# Mutations in an antibody Fv designed against a tetratricopeptide repeat protein

The target is a tetratricopeptide repeat protein from Akkermansia sp. NBRC 115031.

Target sequence: RAATLGDPEAQFEIANTFQSIGDRKSAVTWLMKAAEQGFTRAQVNLGYCYETGDGVAKDLDKSAEWYNKAANLGNGEAKYLLDKLKERQR

Starting Fv, with heavy (H:) and light (L:) chains each numbered sequentially and prefixes reserved for binder residues: VH: EVQLVESGGGLVQPGGSLRLSCAASGFTLSKYWIHWVRQAPGKGLEWVAYIHLGRKYTSYADSVKGRFTISADTSKNTAYLQMNSLRAEDTAVYYCARVSPGFRIGGFQITDGYIDYWGQGTLVTVSS VL: DIQMTQSPSSLSASVGDRVTITCRASQSIEGGLAWYQQKPGKAPKLLIYSATKLQSGVPSRFSGSRSGTDFTLTISSLQPEDFATYYCQQGFSWPGTFGQGTKVEIK

Structure prediction before any mutation:
């Protein structure tokens, strides 16, 4: 457990490592840790995981929640992705 | 080789119109975010508009909203900037720019909106 | 909008000097910052993306670093060809915004 639990960028890098070797559930676990700390790159990718069912069961409501959190923190791609997702849900 | 070539700049009176073209080669324009960025003489860089034709998404800077329209033609692999109601403050070199498709860290895509290729620019002068 | 405050606006340095240019974001942009070099009469050229990653073909004397919302471009040993204006750009909040630029003049 060399990962720094208090550093969201390190948690995101660990998630990337698991994703790259195909361990999608572990990737989502670490993505969630970073996303809960407000790291918007993790929030965007977690939203994508829920939108597509990658490492978690597909859940468009949770996808929208994570995109919205990243958008509220200023992430421009999240704002775009949230708008597109809301159009699909209507 | 990736290349972007702007054209259509010139001298125009206030209130006039110009249409700029950005011919892309070496990549399929509709698969990328394409930006117009301008630079007034002796000044810095300013975003004007961007388009992703495949995603059918466009956006404009507040300073040009309602006056400029960005579009693209996939059959010609070309993006356009229609500039109406031109003002002296629109005088600038206009660059067409491709946003990098991003990079991967492990299995995740990072798209930070940075530009990997710029055209040479075309000068627009708005003068009475 | 996210404001990017770049400093200094200009500097003069000698060949061989270490040059440091700073860019501050008005809010967190995480690592979503790029640095560009622009020589007179030319289009900008990408140097560094994602705050610290060197673009292919860019000399290793260029480096980027980040501390919170403060970002730094360093040229470890200034060369005559590095005379240019440098811009930072945040790509975090679309459309991205640019710093005001730093003109580097060779003394």
């Amino acid at each position: 457990r060399a990962a720094t639990l208090g550093d969201p960028e390190a948690q995101f890098e660990i998630a990337n490592t698991f994703q790259s070797i195909g361990d999608r559930k572990s990737a989502v676990t670490w993505l969630m840790k970073a996303a809960e700390q407000g790291f918007t790159r993790a929030q965007v990718n977690l939203g994508y995981c829920y939108e597509t069912g990658d490492g978690v069961a597909k859940d468009l409501d949770k996808s929208a929640e994570w995109y919205n959190k990243a958008a509220n923190l200023g992430n421009g791609e999240a704002k775009y992705l949230l708008d597109k997702l809301k159009e699909r849900q209507r | 080789e990736v290349q972007l070539v702007e054209s259509g700049g010139g001298l125009v009176q206030p209130g006039g119109s110009l249409r700029l073209s950005c011919a892309a080669s070496g990549f399929t324009l509709s698969k990328y975010w394409i930006h117009w960025v301008r630079q007034a003489p002796g000044k810095g860089l300013e975003w004007v508009a961007y388009i992703h034709l495949g995603r059918k998404y466009t956006s404009y800077a507040d300073s040009v909203k309602g006056r400029f329209t960005i579009s693209a033609d996939t059959s010609k692999n070309t993006a356009y900037l229609q500039m109406n109601s031109l003002r002296a403050e629109d005088t600038a070199v206009y660059y067409c720019a491709r946003v990098s498709p991003g990079f991967r860290i492990g299995g995740f895509q990072i798209t930070d909106g940075y530009i990997d290729y710029w055209g040479q620019g075309t000068l627009v002068t708005v003068s009475s | 909008d996210i404001q990017m405050t770049q400093s200094p606006s200009s500097l003069s340095a000698s060949v061989g000097d270490r040059v440091t240019i700073t860019c501050r974001a008005s809010q967190s942009i995480e690592g979503g910052l790029a640095w560009y070099q622009q020589k007179p009469g030319k289009a900008p050229k990408l140097l560094i993306y994602s705050a610290t990653k060197l673009q292919s073909g860019v000399p290793s004397r260029f480096s980027g670093s980040r501390s919170g919302t403060d970002f730094t471009l360093t040229i470890s040993s200034l060369q005559p060809e590095d005379f240019a204006t440098y811009y930072c750009q945040q790509g975090f909040s679309w459309p991205g915004t640019f710093g005001q630029g730093t003109k580097v003049e060779i003394k």

All structures and changes in binding described here are computed, not measured.

## 1. Positions H:107, H:108 and L:32

Consider glutamate in place of H:Gly107, lysine in place of H:Phe108 and serine in place of L:Gly32. Relative to the parent sequence, predicted affinity is lowered, and no reliable pose emerges. Both glycines only graze the target, whereas H:Phe108, in CDR-H3, packs against helical residues including Phe12, Ala15 and Leu31. A charged lysine probably suits this largely nonpolar patch poorly, although its effect is not isolated.

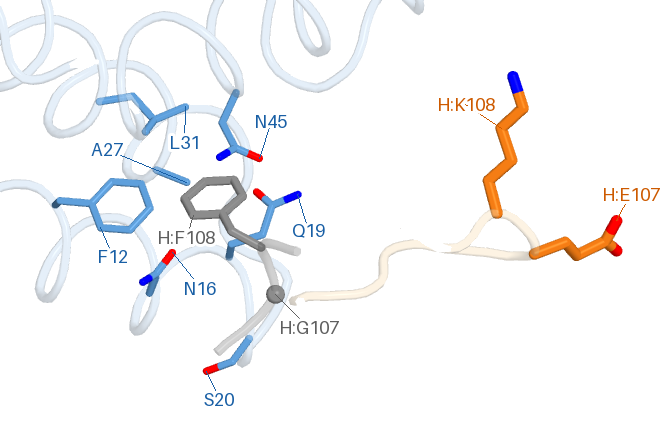
H:Glu107 and H:Lys108 overlaid on the parent pose near target Phe12, Gln19 and Leu31, with old side chains gray, new ones orange and target residues blue. Each close-up shows one of several predicted models, with close polar atoms joined by dashes; the description keeps to bonds found in a majority of the models.

## 2. Positions H:108, H:112 and L:94

With tryptophan in place of H:Phe108, tyrosine in place of H:Asp112 and tyrosine in place of L:Trp94, the predicted interaction benefits greatly. The pose shifts, and the larger H:Trp108 ring leaves Phe12 and Asn16 to reach Ala27 and Cys49. H:Tyr112 packs against Arg41, replacing a salt bridge, while L:Tyr94 in CDR-L3 keeps Gly76 and adds packing and a hydrogen bond with Glu77. The credit cannot be divided here, and this candidate becomes the parent sequence.

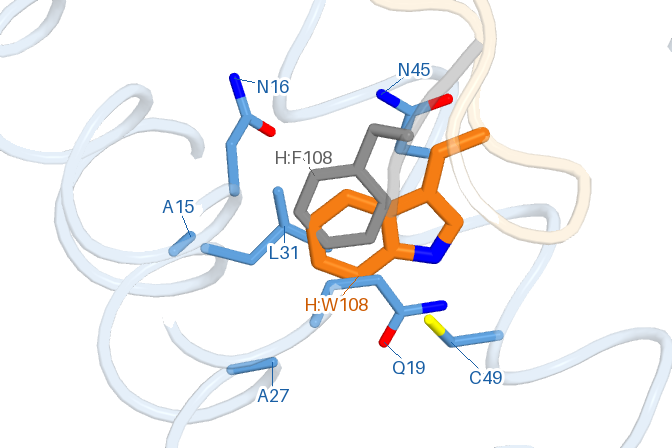
Tryptophan in place of H:Phe108, with target Ala15, Ala27, Leu31 and Cys49.

## 3. Positions H:55, H:105 and H:108

The predicted effect of lysine in place of H:Arg55, histidine in place of H:Ile105 and tyrosine in place of H:Trp108 is strongly detrimental. In the parent, H:Arg55 of CDR-H2 pairs with Glu77 and lies against Tyr80, while H:Ile105 covers Asn16, Gln19 and Ser20. More polar side chains at H:105 and H:108 may pack less well, but the candidate has no dependable pose to confirm this.

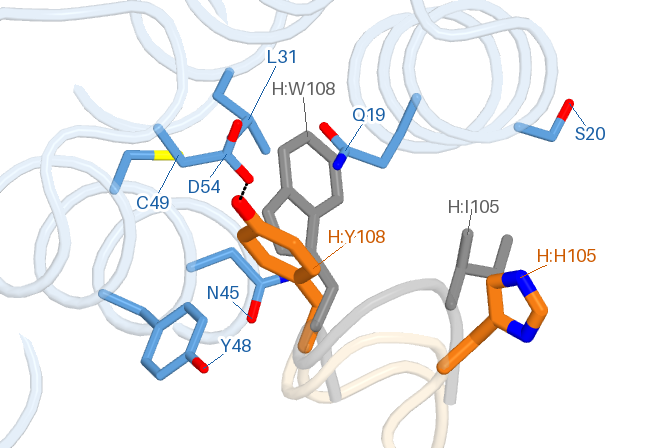
H:Tyr108 and H:His105, with target Gln19, Ser20, Leu31 and Tyr48.

## 4. Position L:93

Consider threonine in place of L:Ser93. Predicted affinity falls sharply, and the Fv cannot be placed with confidence. The serine hydrogen-bonds to the backbone of Gly74 in a target loop. Threonine retains a hydroxyl, so crowding by its extra methyl group is a possible, unconfirmed cause.

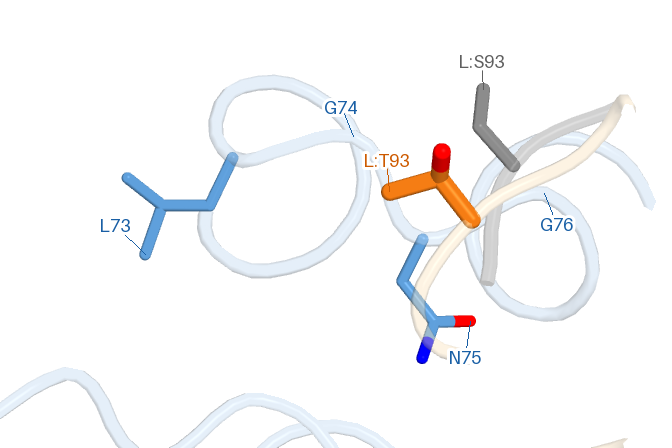
Threonine in place of L:Ser93, beside target Leu73, Gly74, Asn75 and Gly76.

## 5. Positions H:110, H:112 and L:93

With phenylalanine in place of both H:Ile110 and H:Tyr112, and arginine in place of L:Ser93, the modelled interaction suffers greatly. The original residues touch Phe12 and Asn16, Arg41, and Gly74, respectively. Added bulk at H:110 or L:93 may be hard to accommodate, but without a trustworthy pose the cause remains open.

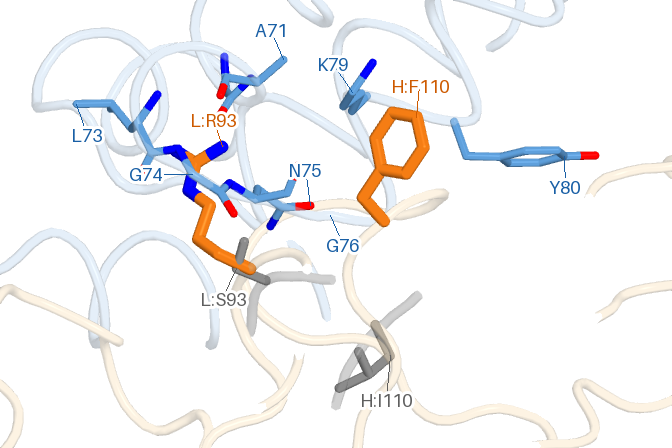
H:Phe110 and L:Arg93 overlaid on the parent pose, with target Gly74, Asn75 and Lys79.

## 6. Positions H:103, H:105 and H:111

The computed effect of arginine in place of H:Phe103, leucine in place of H:Ile105 and glutamate in place of H:Thr111 is favorable. H:103 makes no lasting target contact in either form, H:111 still only brushes Arg41, and H:Leu105 keeps the packing on Asn16 and Gln19. These contacts explain little, although elsewhere H:Tyr112 gains hydrogen bonds to Thr40 and Asn75. All three mutations are carried forward.

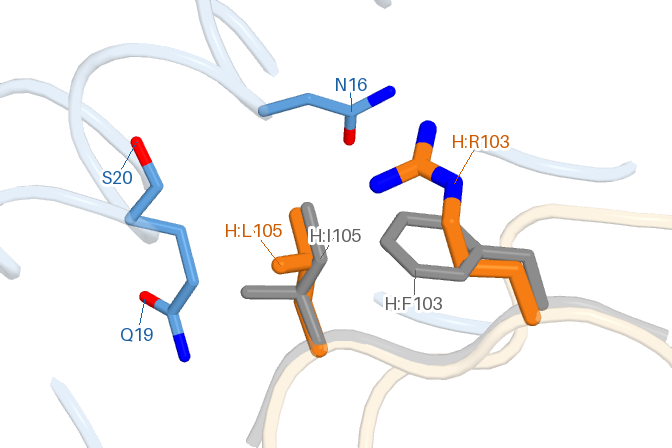
H:Leu105 and H:Arg103, with target Asn16, Gln19 and Ser20.

## 7. Position H:109

Consider leucine in place of H:Gln109. Predicted affinity is raised. The glutamine's hydrogen bond to Glu77 disappears, but leucine keeps the backbone bond to Asn45 and extends its packing from Glu77 to Arg41 and Val44. A nonpolar side chain plausibly fits better against valine and the aliphatic stems of the charged residues. H:Arg104 also gains a salt bridge with Glu77, while L:Ser93 loses its bond to Gly74. This candidate becomes the parent sequence.

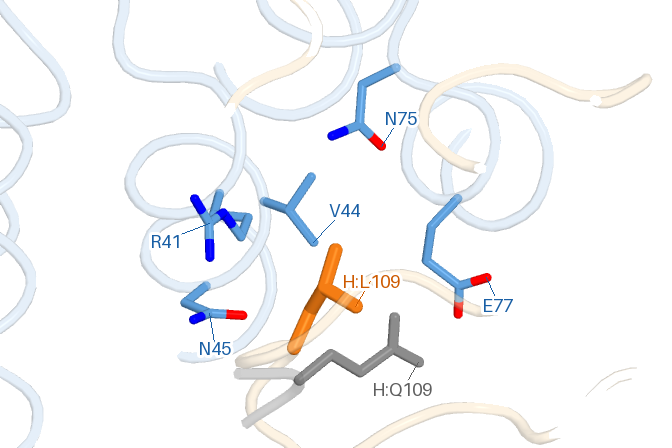
Leucine in place of H:Gln109, with target Arg41, Val44, Asn45 and Glu77.

## 8. Positions H:109, H:110 and L:30

With serine in place of H:Leu109, leucine in place of H:Ile110 and aspartate in place of L:Glu30, the predicted interaction suffers greatly. H:Ser109 keeps only the backbone bond to Asn45, and H:110 trades a backbone bond to Arg41 for packing on Phe12. L:Glu30, in CDR-L1, engages Phe39, Thr40 and Arg41, whereas the shorter aspartate retains just a hydrogen bond to Thr40. Lost packing and the lost Arg41 salt bridge may both contribute.

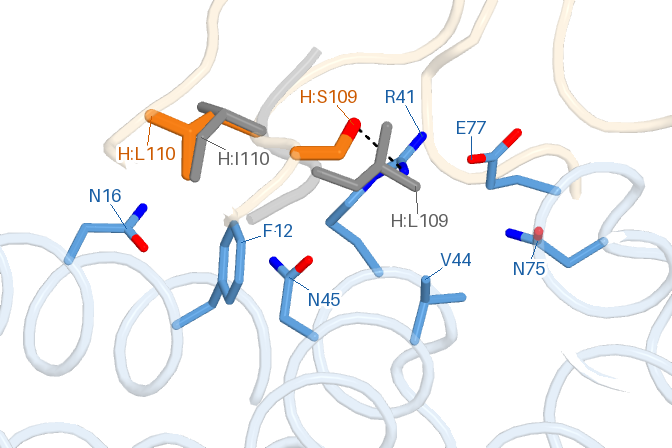
H:Ser109 and H:Leu110, with target Phe12, Arg41, Val44 and Asn45.

## 9. Positions H:57, L:92 and L:94

The expected effect of leucine in place of H:Tyr57, arginine in place of L:Phe92 and phenylalanine in place of L:Tyr94 is strongly detrimental. H:Leu57 picks up Tyr80, but L:Arg92 keeps only Thr40, giving up packing on Gly74 and Asn75 and a backbone bond with Gly76. L:Phe94 makes a backbone bond with Gly74 but, lacking a hydroxyl, loses Glu77. The parent's aromatic pair appears better matched to this glycine-rich stretch.

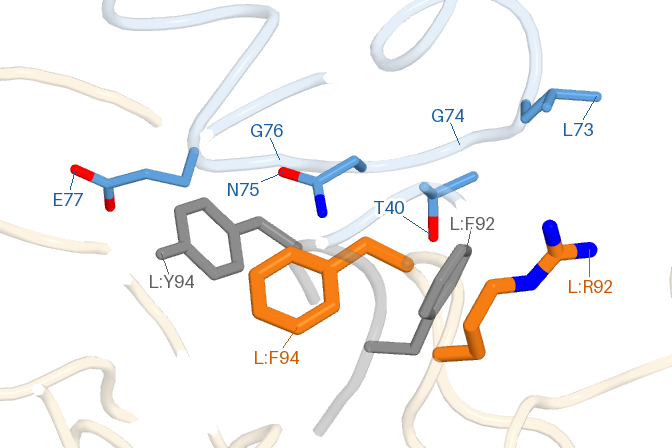
L:Arg92 and L:Phe94, with target Thr40, Gly74, Gly76 and Glu77.

## 10. Positions H:107, H:112 and L:30

Consider tyrosine in place of H:Gly107, glycine in place of H:Tyr112 and aspartate in place of L:Glu30. Predicted affinity is much lower, with no convincing pose. H:Gly107 scarcely meets Tyr48, but H:Tyr112 and L:Glu30 both hold Thr40 and Arg41. Removing one side chain and shortening the other probably undermines this shared anchor.

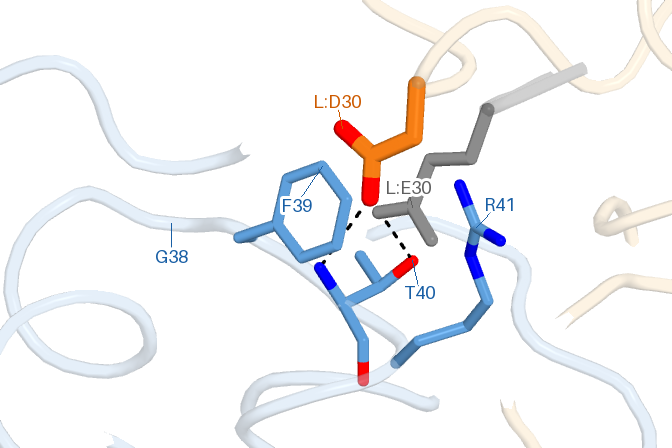
Aspartate in place of L:Glu30, with target Phe39, Thr40 and Arg41.

## 11. Position L:31

With serine in place of L:Gly31, the predicted interaction is essentially unaffected. The glycine has no persistent target contact. Serine adds a hydrogen bond to Arg41, but neighboring L:Glu30 loses its backbone-mediated bonds with that residue, so the changes may cancel. The parent sequence is retained.

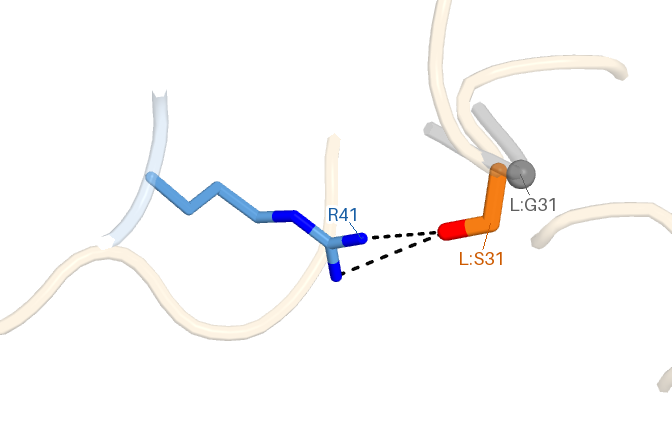
Serine in place of L:Gly31, beside target Arg41.

## 12. Position L:30

The computed effect of leucine in place of L:Glu30 is severely detrimental, and no reliable pose remains. Leucine can supply neither the side-chain hydrogen bonds around Thr40 nor the salt bridge with Arg41. Together with the aspartate candidates, this suggests that the position needs both a carboxylate and the reach of glutamate.

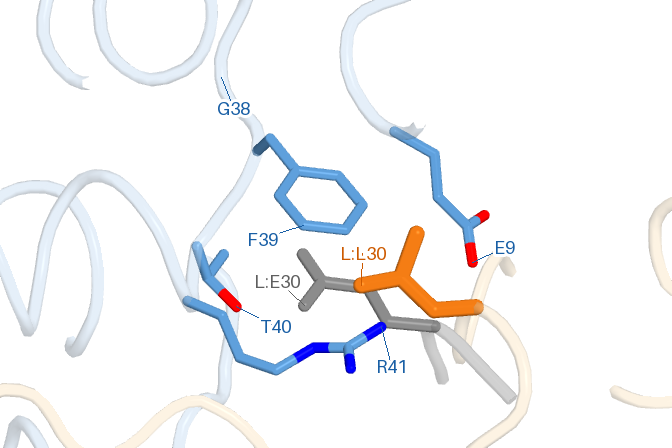
Leucine in place of L:Glu30, overlaid on the parent pose near target Phe39, Thr40 and Arg41.

## 13. Positions H:105, H:107 and L:94

Consider phenylalanine in place of H:Leu105, arginine in place of H:Gly107 and histidine in place of L:Tyr94. Predicted affinity drops steeply. H:Phe105 abandons Asn16, Gln19 and Ser20, H:Arg107 finds no steady partner, and L:His94 keeps Gly76 but loses Glu77. H:Leu109 also releases Arg41 and Val44, suggesting that CDR-H3 sits differently.

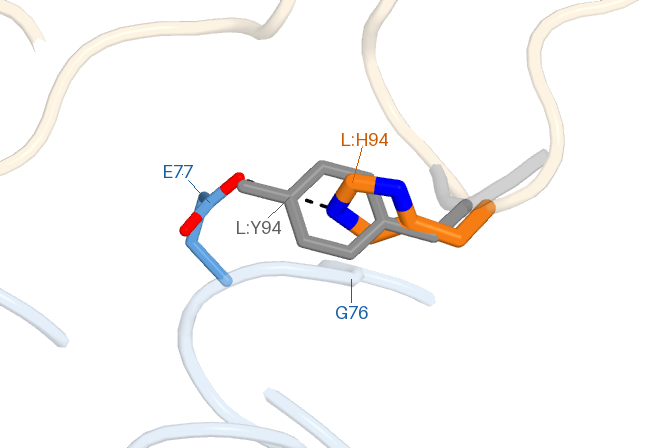
Histidine in place of L:Tyr94, with target Gly76 and Glu77.

## 14. Positions H:112, L:93 and L:94

With leucine in place of H:Tyr112, aspartate in place of L:Ser93 and glycine in place of L:Tyr94, the modelled interaction suffers greatly. H:Leu112 still lies against Arg41 but cannot hydrogen-bond to Thr40 or Asn75, and L:Gly94 loses Glu77 and merely grazes Gly76. A new salt bridge from L:Asp93 to Lys79 apparently fails to offset the removal of both tyrosines.

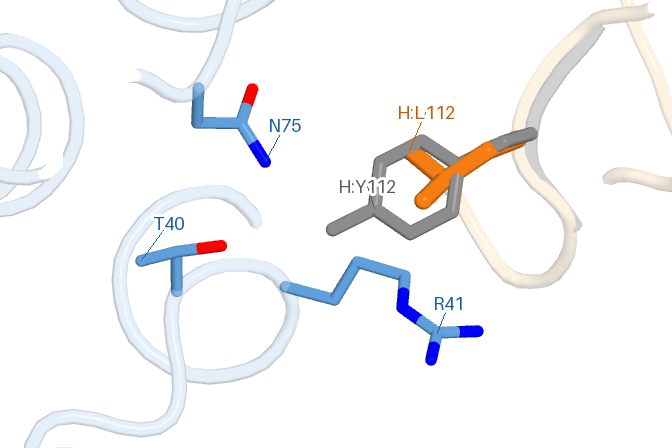
Leucine in place of H:Tyr112, with target Thr40, Arg41 and Asn75.

## 15. Positions H:55, H:107 and L:94

The predicted effect of phenylalanine in place of H:Arg55, leucine in place of H:Gly107 and lysine in place of L:Tyr94 is strongly detrimental. H:Phe55 packs on Tyr80 and Lys84 but forfeits the salt bridge with Glu77, and H:Leu107 makes no stable contact. L:Lys94 pairs with Glu77 yet loses the tyrosine's packing there and on Gly76, so charge pairing alone seems insufficient.

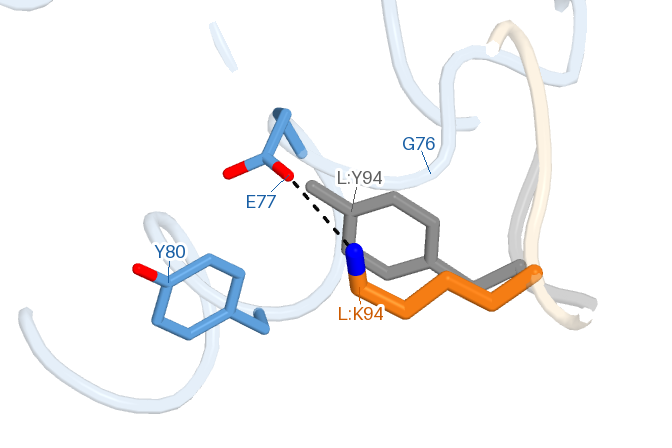
Lysine in place of L:Tyr94, with target Gly76, Glu77 and Tyr80.

## 16. Position H:107

Consider tyrosine in place of H:Gly107 on its own. Predicted affinity is lowered. The new ring packs on Tyr48, which glycine hardly reaches, but H:Trp108 loses that same contact. Since every replacement tried here occurs in a poorer candidate, glycine may provide space or backbone flexibility that the loop needs.

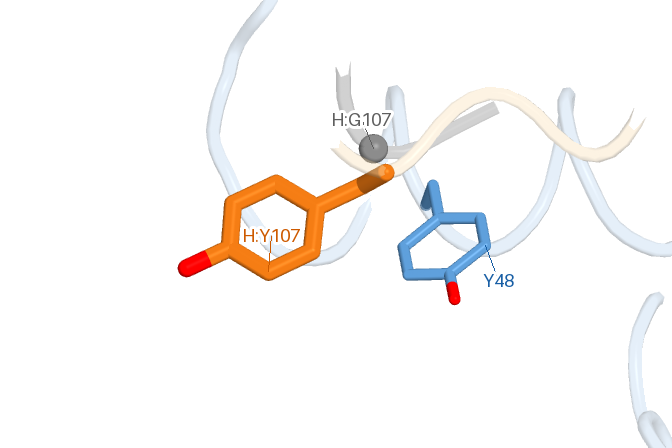
Tyrosine in place of H:Gly107, beside target Tyr48.

## 17. Position H:108

With phenylalanine in place of H:Trp108, the predicted interaction suffers. The smaller ring keeps Gln19, Ala27, Leu31, Asn45 and Cys49 but loses Ala15 and Tyr48. This isolated reversion supports a contribution from tryptophan, probably through fuller coverage of the patch.

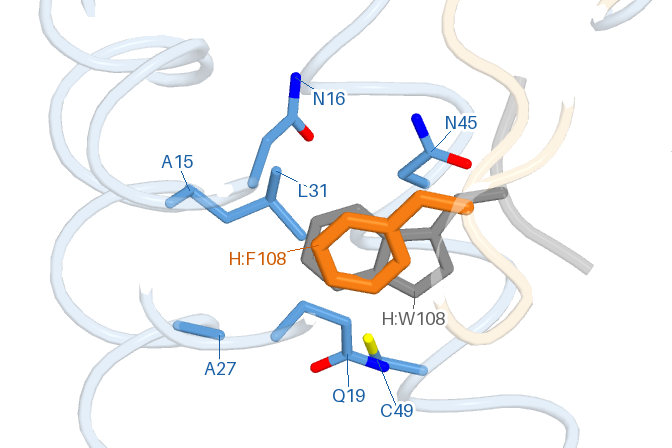
Phenylalanine in place of H:Trp108, with target Ala15, Ala27, Leu31 and Cys49.

## Final design and target preferences

Candidate 7 is the best overall, with a confidently modelled interface and far better predicted binding than the starting Fv. It carries H:Arg103, H:Leu105, H:Trp108, H:Leu109, H:Glu111, H:Tyr112 and L:Tyr94.

Final sequence: VH: EVQLVESGGGLVQPGGSLRLSCAASGFTLSKYWIHWVRQAPGKGLEWVAYIHLGRKYTSYADSVKGRFTISADTSKNTAYLQMNSLRAEDTAVYYCARVSPGRRLGGWLIEYGYIDYWGQGTLVTVSS VL: DIQMTQSPSSLSASVGDRVTITCRASQSIEGGLAWYQQKPGKAPKLLIYSATKLQSGVPSRFSGSRSGTDFTLTISSLQPEDFATYYCQQGFSYPGTFGQGTKVEIK

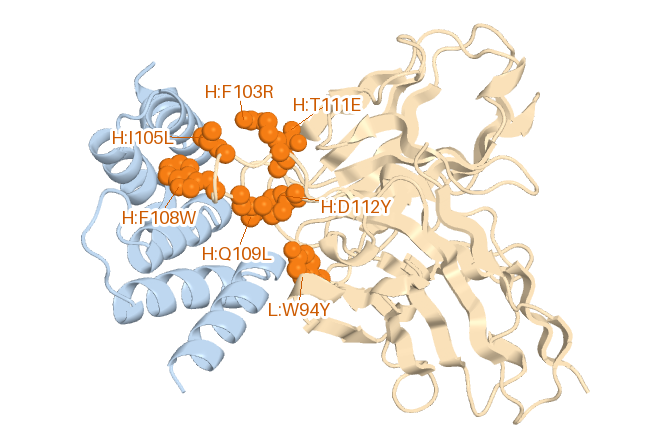
The final complex, with the target pale blue, the binder pale orange and side chains that differ from the start as orange spheres.

The predictions favor nonpolar CDR-H3 side chains against the target helices: tryptophan at H:108 on the patch around Ala15, Leu31 and Tyr48, and leucine at H:109 against Val44. At Thr40 and Arg41, they favor the long acidic side chain of L:Glu30. Single mutations support each of these choices.

On evidence from combined mutations, they also favor leucine at H:105, phenylalanine at L:92, and tyrosines at H:112 and L:94 that both pack and hydrogen-bond. H:Arg55 and H:Arg104 supply positive charge at Glu77, and the unvaried framework residue L:Arg66 pairs with Glu9.

The predictions disfavor bulk at H:107, replacing the small serine at L:93, smaller or charged residues at H:108, and shortening or neutralizing L:Glu30. A new contact offers little expected gain when it displaces one that a neighboring residue already makes.